# Editing a minibinder against a carboxymuconolactone decarboxylase-like protein

Our target is a bacterial carboxymuconolactone decarboxylase-like domain-containing protein, or possibly one domain of it: MNKKIEEMVALGAAYALHCRPCMEYHKQQALEAGLTQEEMQAAIGVAEAVREGAGRKNKSFAEDLFGSLKAEGCCPAGSACCP

We begin with this 89-residue minibinder: SSEKEAKKIIAKLEDLALKAFAAAAKFAKKLASEDDDDDDLIDKAAKGWDILVGSAALIKLVEENGDVKKAKKGYKKLQKMYDEIIASS

Backbone model:
Amino acid sequence: MNKKIEEMVALGAAYALHCRPCMEYHKQQALEAGLTQEEMQAAIGVAEAVREGAGRKNKSFAEDLFGSLKAEGCCPAGSACCP
Amino acid sequence: SSEKEAKKIIAKLEDLALKAFAAAAKFAKKLASEDDDDDDLIDKAAKGWDILVGSAALIKLVEENGDVKKAKKGYKKLQKMYDEIIASS
């Protein structure tokens, strides 16, 4: 498989998983595979768009099932759930 | 031969993956530049991503398992998805 394709997928996945060490590692792998800065930024931008859309759809699904989800209902203040 | 067909379908899937990535990037840029949420652009970016990832998975299937028949079937489906998101943009 073209290494650029592998690293485009890996960068998007690393971003979506919130894995900072993964993003650092795959940035280096992507540079070695010949991705430009614009291509690496595009991989992150696409992953962010997909993550945002999936999150909004997931929240809507949960609200249909459980009723309205207000921000204060997420978790106690200062917990890892509500940074 | 089976090996020639494997290389041919891998090349098609690689081309589709790169095109799908470029399309998804374009939709994501449009989404970032808009004031309103645009579910259509979100769906198109997500579909472009799905085509990229699906193409990569099918390439792996051929390289590791030699399943050219499943890869060809998947390619037709992914190519149709790509044509649909491009036709509406």
């Amino acid at each position: 498989m073209n290494k650029k394709i592998e690293e485009m997928v890996a960068l998007g996945a690393a971003y979506a998983l919130h894995c900072r060490p993964c993003m650092e590692y795959h940035k280096q792998q992507a540079l070695e595979a010949g991705l430009t800065q614009e291509e690496m930024q595009a991989a992150i931008g696409v992953a962010e768009a997909v993550r945002e859309g999936a999150g909004r759809k997931n929240k809507s699904f949960a609200e249909d099932l459980f009723g309205s989800l207000k921000a204060e209902g997420c978790c106690p203040a200062g917990s890892a759930c509500c940074p | 031969s089976s090996e020639k067909e494997a290389k041919k379908i891998i090349a098609k899937l690689e081309d589709l993956a790169l095109k799908a990535f470029a399309a998804a990037a374009k939709f994501a840029k449009k989404l970032a530049s808009e004031d309103d949420d645009d579910d259509d652009l979100i769906d198109k970016a997500a579909k472009g991503w799905d085509i990229l990832v699906g193409s990569a998975a099918l390439i792996k299937l051929v390289e590791e398992n030699g399943d050219v028949k499943k890869a060809k079937k998947g390619y037709k489906k992914l190519q149709k998805m790509y044509d649909e998101i491009i036709a509406s943009s």

The structures we discuss are computed, and every outcome rests on a model's rating of the interface, not on a measurement.

Look first at the site, which is mostly helical. The target's Met1, Ile5, Met8 and Val9 form a hydrophobic surface that continues across Ala42, Val46, Ala49 and Val50, ending at the charged Glu52, Arg56 and Lys57. The binder lays two helices on this surface, with the loop between them near the charged end. Each candidate is made from the best design so far, which we call the parent.

## A25L + A56G

The binder's Ala25 only grazes target Ala42 and Val46, while its Ala56 rests against target Met1. One grows to leucine and the other shrinks to glycine. Predicted affinity falls sharply, and the model cannot place the binder reliably. Leucine may be too large here, or glycine may loosen the second helix.

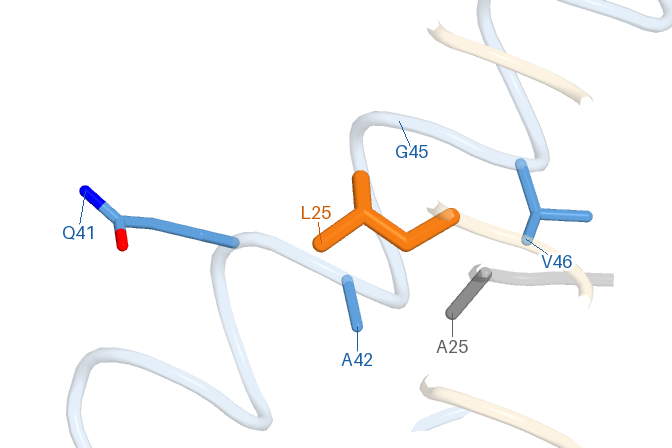
A25L beside target Gln41, Ala42, Gly45 and Val46, with the old side chain gray, the new one orange and target residues blue. Throughout, dashed lines are the polar contacts of just the one model drawn; the description keeps to bonds found in a majority of the models.

## E14D + L18E

On the binder's first helix, Glu14 touches target Met1, Asn2 and Ile5, and Leu18 touches target Ile5 and Met8. Shortening the first and making the second acidic is predicted to diminish binding greatly. No dependable complex emerges, plausibly because a carboxylate is costly to bury against hydrophobic residues.

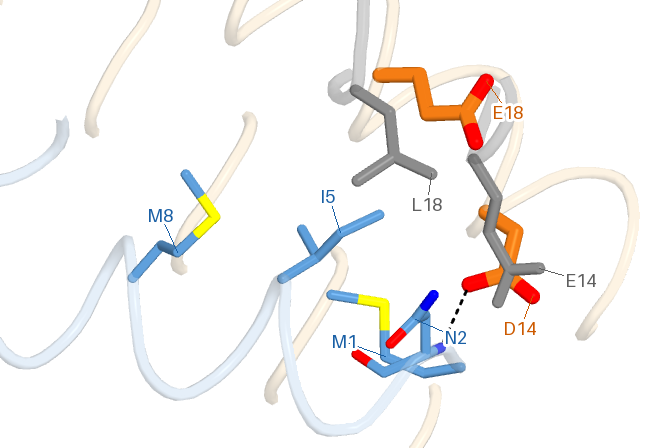
E14D and L18E with target Met1, Asn2, Ile5 and Met8.

## E14F + I59L

Now binder Glu14 becomes aromatic, and binder Ile59, which also touches target Met1, becomes leucine. The candidate is far inferior by the score. Its placement is uncertain, so we have no contacts to tell us which edit matters.

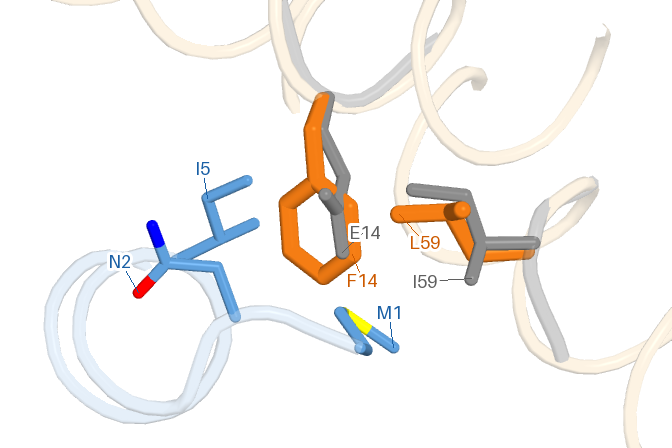
E14F and I59L, laid onto the parent's pose, with target Met1, Asn2 and Ile5.

## A24L + A56D

Here two binder alanines change: Ala24, against target Val46, and Ala56, against target Met1. By the model, this candidate is much less likely to bind, and its orientation is unresolved. Bulk at position 24 or charge beside the methionine could each be responsible.

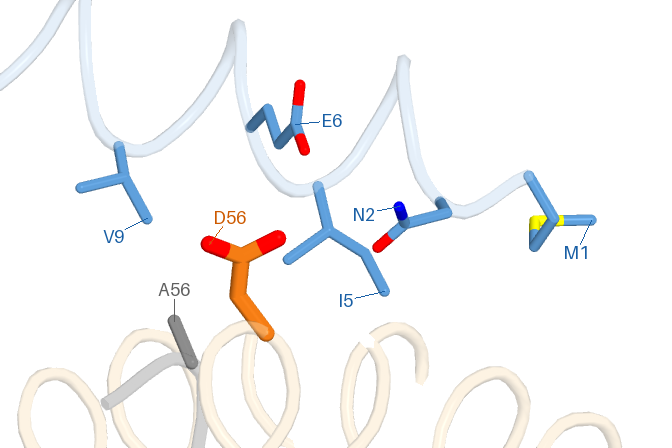
A56D with target Met1, Asn2, Ile5, Glu6 and Val9.

## A25Y + K60I

Binder Ala25, close to target Ala42 and Val46, becomes tyrosine. Isoleucine replaces binder Lys60, which touches target Met1 and forms a salt bridge with target Glu6. Predicted affinity drops steeply, with no trustworthy arrangement. Both enlargements of Ala25 fit the idea of limited room, though removing the lysine's charge may also count.

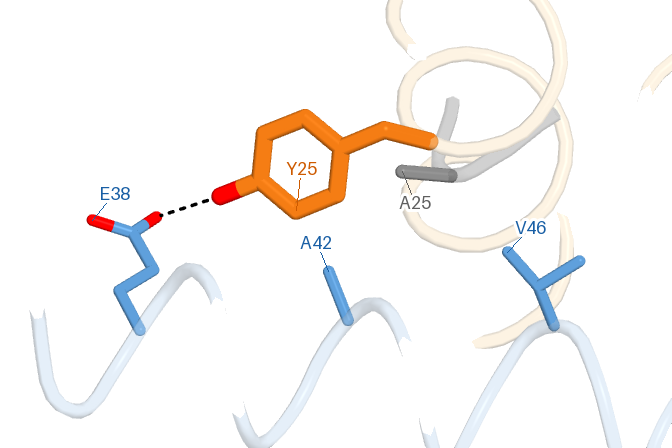
A25Y with target Glu38, Ala42 and Val46.

## F21S + I42F

The binder's Phe21 spans target Met8, Glu39, Ala42 and Ala43, while its Ile42 just brushes target Ala49, Gly53 and Arg56. So one ring goes and another arrives elsewhere. The pair is predicted to diminish binding severely, and the model finds no convincing fit. Serine probably cannot fill the space between target helices as phenylalanine does.

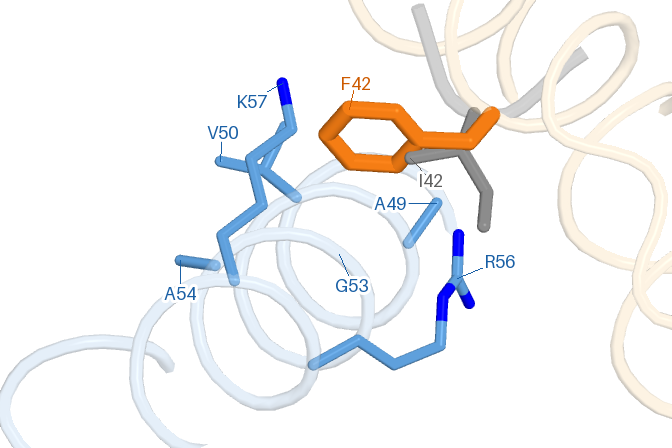
I42F with target Ala49, Val50, Gly53, Ala54, Arg56 and Lys57.

## E14L + V53I

Leucine replaces binder Glu14 at the target's amino terminus, and binder Val53, against target Val9, gains a carbon. The result is far inferior by the score, without a reliable structure. Each replacement of Glu14 has fared badly, suggesting that both its length and polarity matter, but none has come alone.

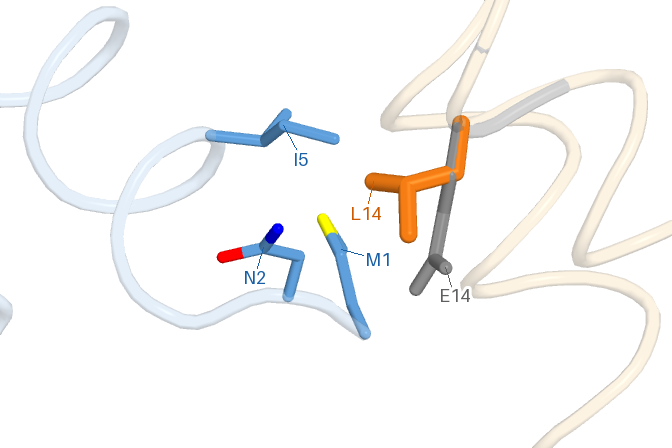
E14L, laid onto the parent's pose, with target Met1, Asn2 and Ile5.

## L18F + D37S

Binder Leu18, on target Ile5 and Met8, becomes phenylalanine. In the binder's loop, serine replaces Asp37, which pairs with target Arg56 but sits near the like charge of target Glu52. Predicted affinity rises, and this becomes the parent.

Phe18 keeps the leucine's partners and adds target Asn2 and Lys4. Ser37 hydrogen-bonds to target Arg56, and binder Leu52 now reaches target Met8. The ring may help by covering more surface, and the serine by relieving repulsion, but we cannot divide the credit.

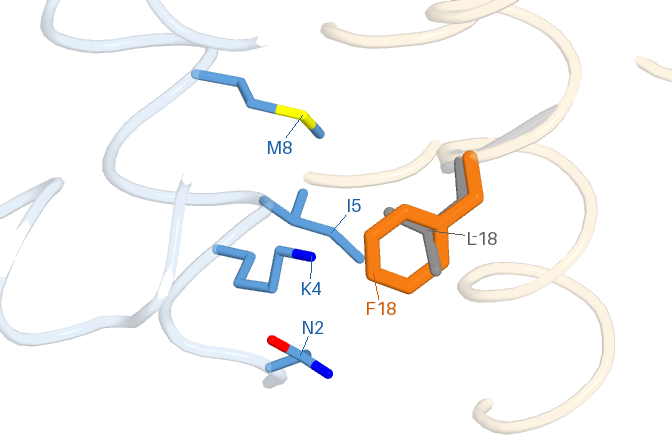
L18F with target Asn2, Lys4, Ile5 and Met8.

## F18H + S37K

The same binder positions change again: histidine replaces the broadly contacting Phe18, and lysine replaces the serine bonded to target Arg56. By the model, binding becomes much less likely. His18 retains only target Ile5, and binder Leu52 loses target Met8. Lys37 lies against target Arg56 with a backbone hydrogen bond. A smaller, more polar ring and adjacent positive charges are both plausible costs.

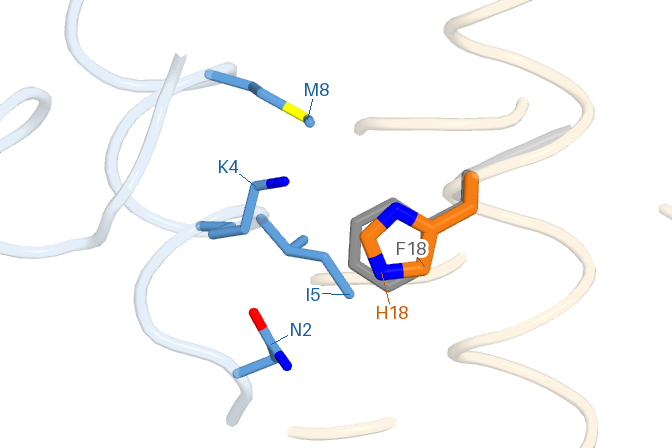
F18H with target Asn2, Lys4, Ile5 and Met8.

## A17N + D39E

Binder Ala17, against target Ile5, becomes asparagine, while binder Asp39, salt-bridged to target Arg56, lengthens to glutamate. Predicted affinity falls a long way, leaving the complex ill defined. Asparagine may crowd a hydrophobic contact, or the longer acid may misalign the bridge.

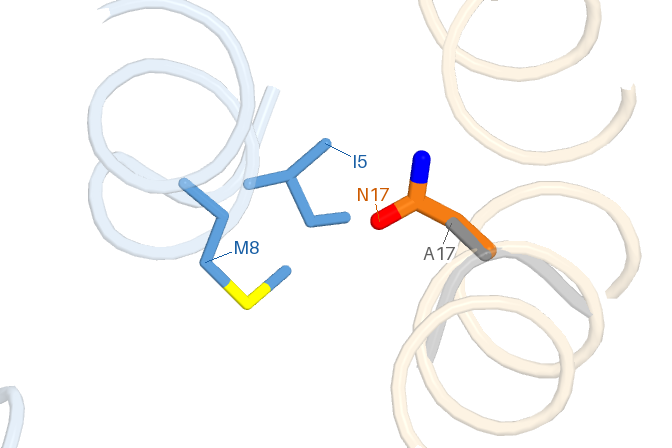
A17N, laid onto the parent's pose, with target Ile5 and Met8.

## S37E + A46Y

Glutamate replaces binder Ser37, the hydrogen-bond partner of target Arg56. Tyrosine replaces binder Ala46, which scarcely reaches target Val50. This candidate is markedly inferior by the score and cannot be positioned with confidence. We might suspect renewed repulsion from target Glu52, or a rigid ring that does not fit.

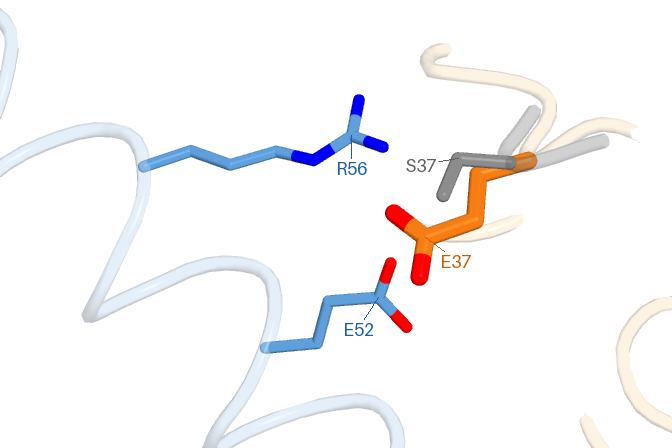
S37E, laid onto the parent's pose, with target Glu52 and Arg56.

## A46M + K47D

This time binder Ala46, at the edge of target Val50, becomes methionine. Its neighbor Lys47, with no consistent target contact, becomes aspartate. Together they are predicted to boost binding, and both carry forward.

Met46 extends across target Val50, Gly53, Ala54 and Lys57, while Asp47 still has no steady partner. A flexible hydrophobic chain plausibly fills the shallow space over glycine and alanine, although the charge reversal could contribute.

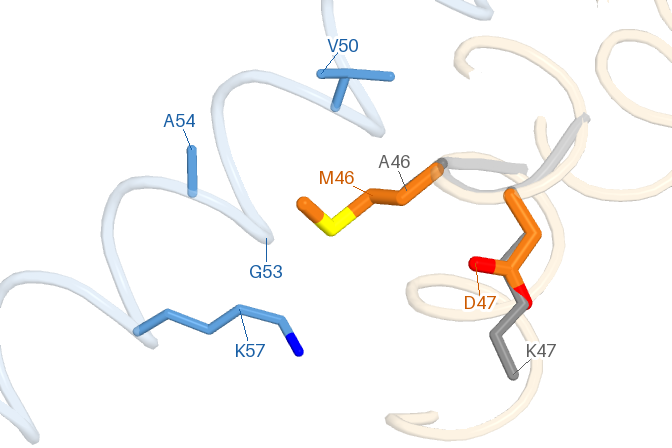
A46M and K47D with target Val50, Gly53, Ala54 and Lys57.

## F27H + D36E

Neither Phe27, on the binder's first helix, nor Asp36, in its loop, consistently touches the target. With histidine and glutamate there, the candidate is superior by the score and becomes the parent. The new residues make no steady target contact either, so their contacts do not explain the gain.

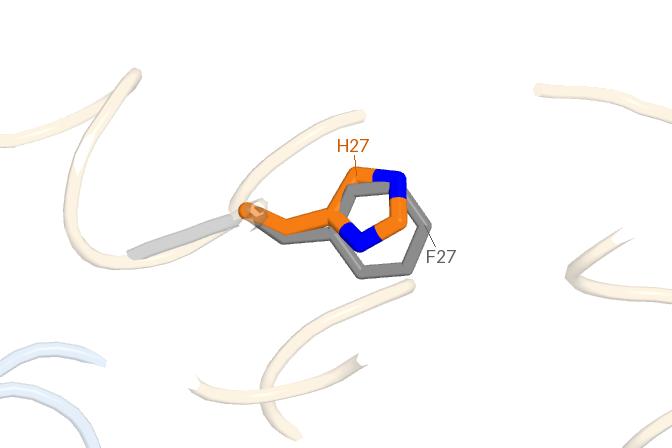
F27H, with no target residue close enough to be drawn.

## S37K + I42H

In this parent, binder Ser37 hydrogen-bonds to target Glu52 and Arg56, and binder Ile42 leans on the same pair. With lysine and histidine in their places, predicted affinity falls heavily. Lys37 touches target Arg56 without those hydrogen bonds. His42 contacts target Gly53 instead, which binder Met46 loses. Lysine again looks poorly suited to a spot beside arginine, and histidine may disturb the nearby packing.

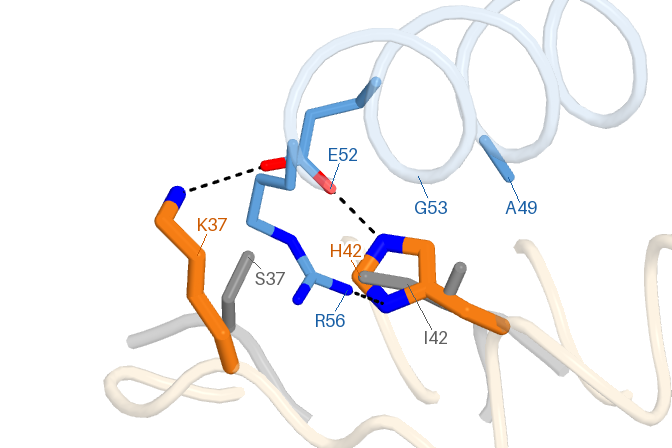
I42H and S37K with target Ala49, Glu52, Gly53 and Arg56.

## L31F + E63D

Binder Leu31, against target Ala49, becomes phenylalanine. Binder Glu63, which touches target Met1 and hydrogen-bonds to its backbone, shortens to aspartate. The model makes this candidate far less likely to bind.

Phe31 shifts to target Glu52 and Arg56, binder Ser37 loses its bond to that glutamate, and Asp63 hardly reaches target Met1. There are gains too: binder Ile42 meets target Ala49 and Gly53, and binder Asp43 forms a salt bridge with target Lys57. These apparently do not make up for the losses at both ends of the interface.

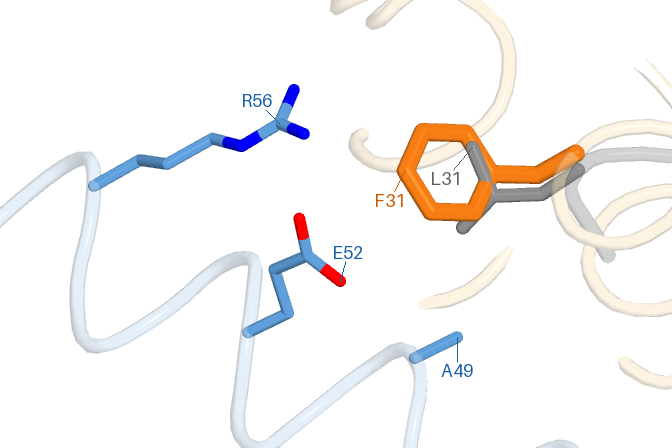
L31F with target Ala49, Glu52 and Arg56.

## F21L + D39E

Leucine replaces binder Phe21, now on target Met8, Ala42 and Ala43, and glutamate again replaces binder Asp39 opposite target Arg56. The edits are predicted to diminish binding strongly, and no clear binding mode remains. Position 21 may need the whole ring, but D39E also appears in another poor candidate.

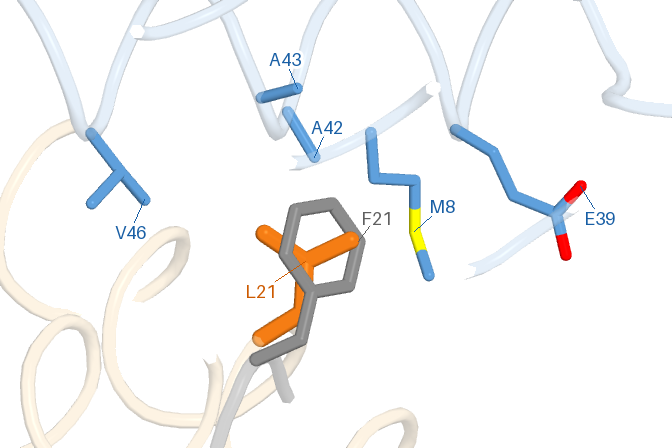
F21L with target Met8, Glu39, Ala42, Ala43 and Val46.

## A17L + A24L

The binder's Ala17 and Ala24 sit against target Ile5 and Val46, respectively, and both become leucine. Predicted affinity plunges, and the model cannot settle on a complex. Since both positions stay hydrophobic, crowding is the likely explanation.

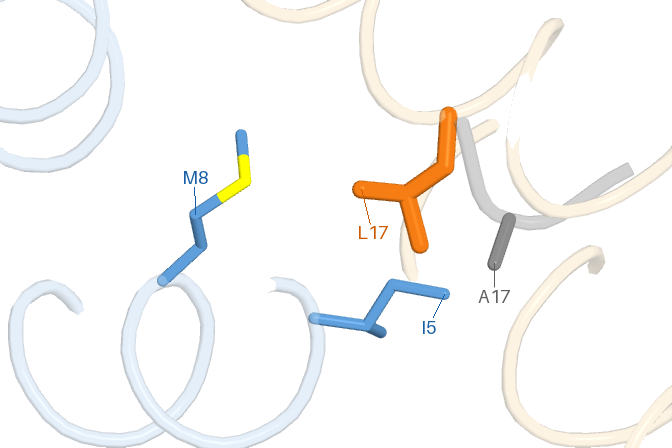
A17L with target Ile5 and Met8.

## W49F + L52Y

Binder Trp49 bridges target Val9, Gly12, Val46 and Val50, while binder Leu52 covers target Met8 and Val9. They become phenylalanine and tyrosine. The candidate is greatly inferior by the score, with no credible placement. The smaller ring may leave a central gap, or tyrosine may force a hydroxyl into hydrophobic surroundings.

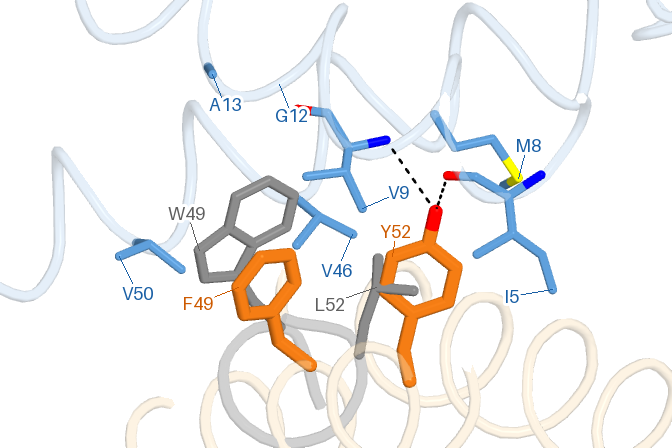
L52Y and W49F with target Ile5, Met8, Val9, Gly12, Ala13, Val46 and Val50.

## The resulting design and what the target wants

The best design carries L18F + F27H + D36E + D37S + A46M + K47D. Its modelled interface is confident, and its predicted affinity is far above that of the start.

Here is its sequence: SSEKEAKKIIAKLEDLAFKAFAAAAKHAKKLASEDESDDDLIDKAMDGWDILVGSAALIKLVEENGDVKKAKKGYKKLQKMYDEIIASS

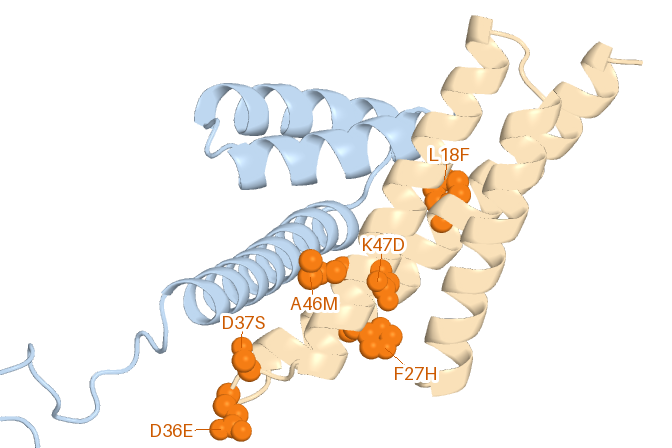
The whole final complex, with the target pale blue, the binder pale orange and side chains that differ from the start as orange spheres.

Because the edits come in pairs, our lessons about single positions are inferences. The predictions favor large aromatic residues at binder positions 18, 21 and 49 over the target's hydrophobic surface, supported by the binder's Leu31, Ile42, Leu52 and Val53 and a flexible Met46. Where the helices approach closely, they favor alanine at binder positions 17, 24, 25 and 56.

At the edges, they favor polar side chains of suitable reach: the binder's small, neutral Ser37 and short, acidic Asp39 beside target Arg56, and its longer Glu14 and Glu63 bonding to the target's amino-terminal backbone. They argue against enlarging the close-fitting alanines, shrinking the aromatic anchors, putting polar groups on the hydrophobic surface, or placing a long charged side chain at binder position 37.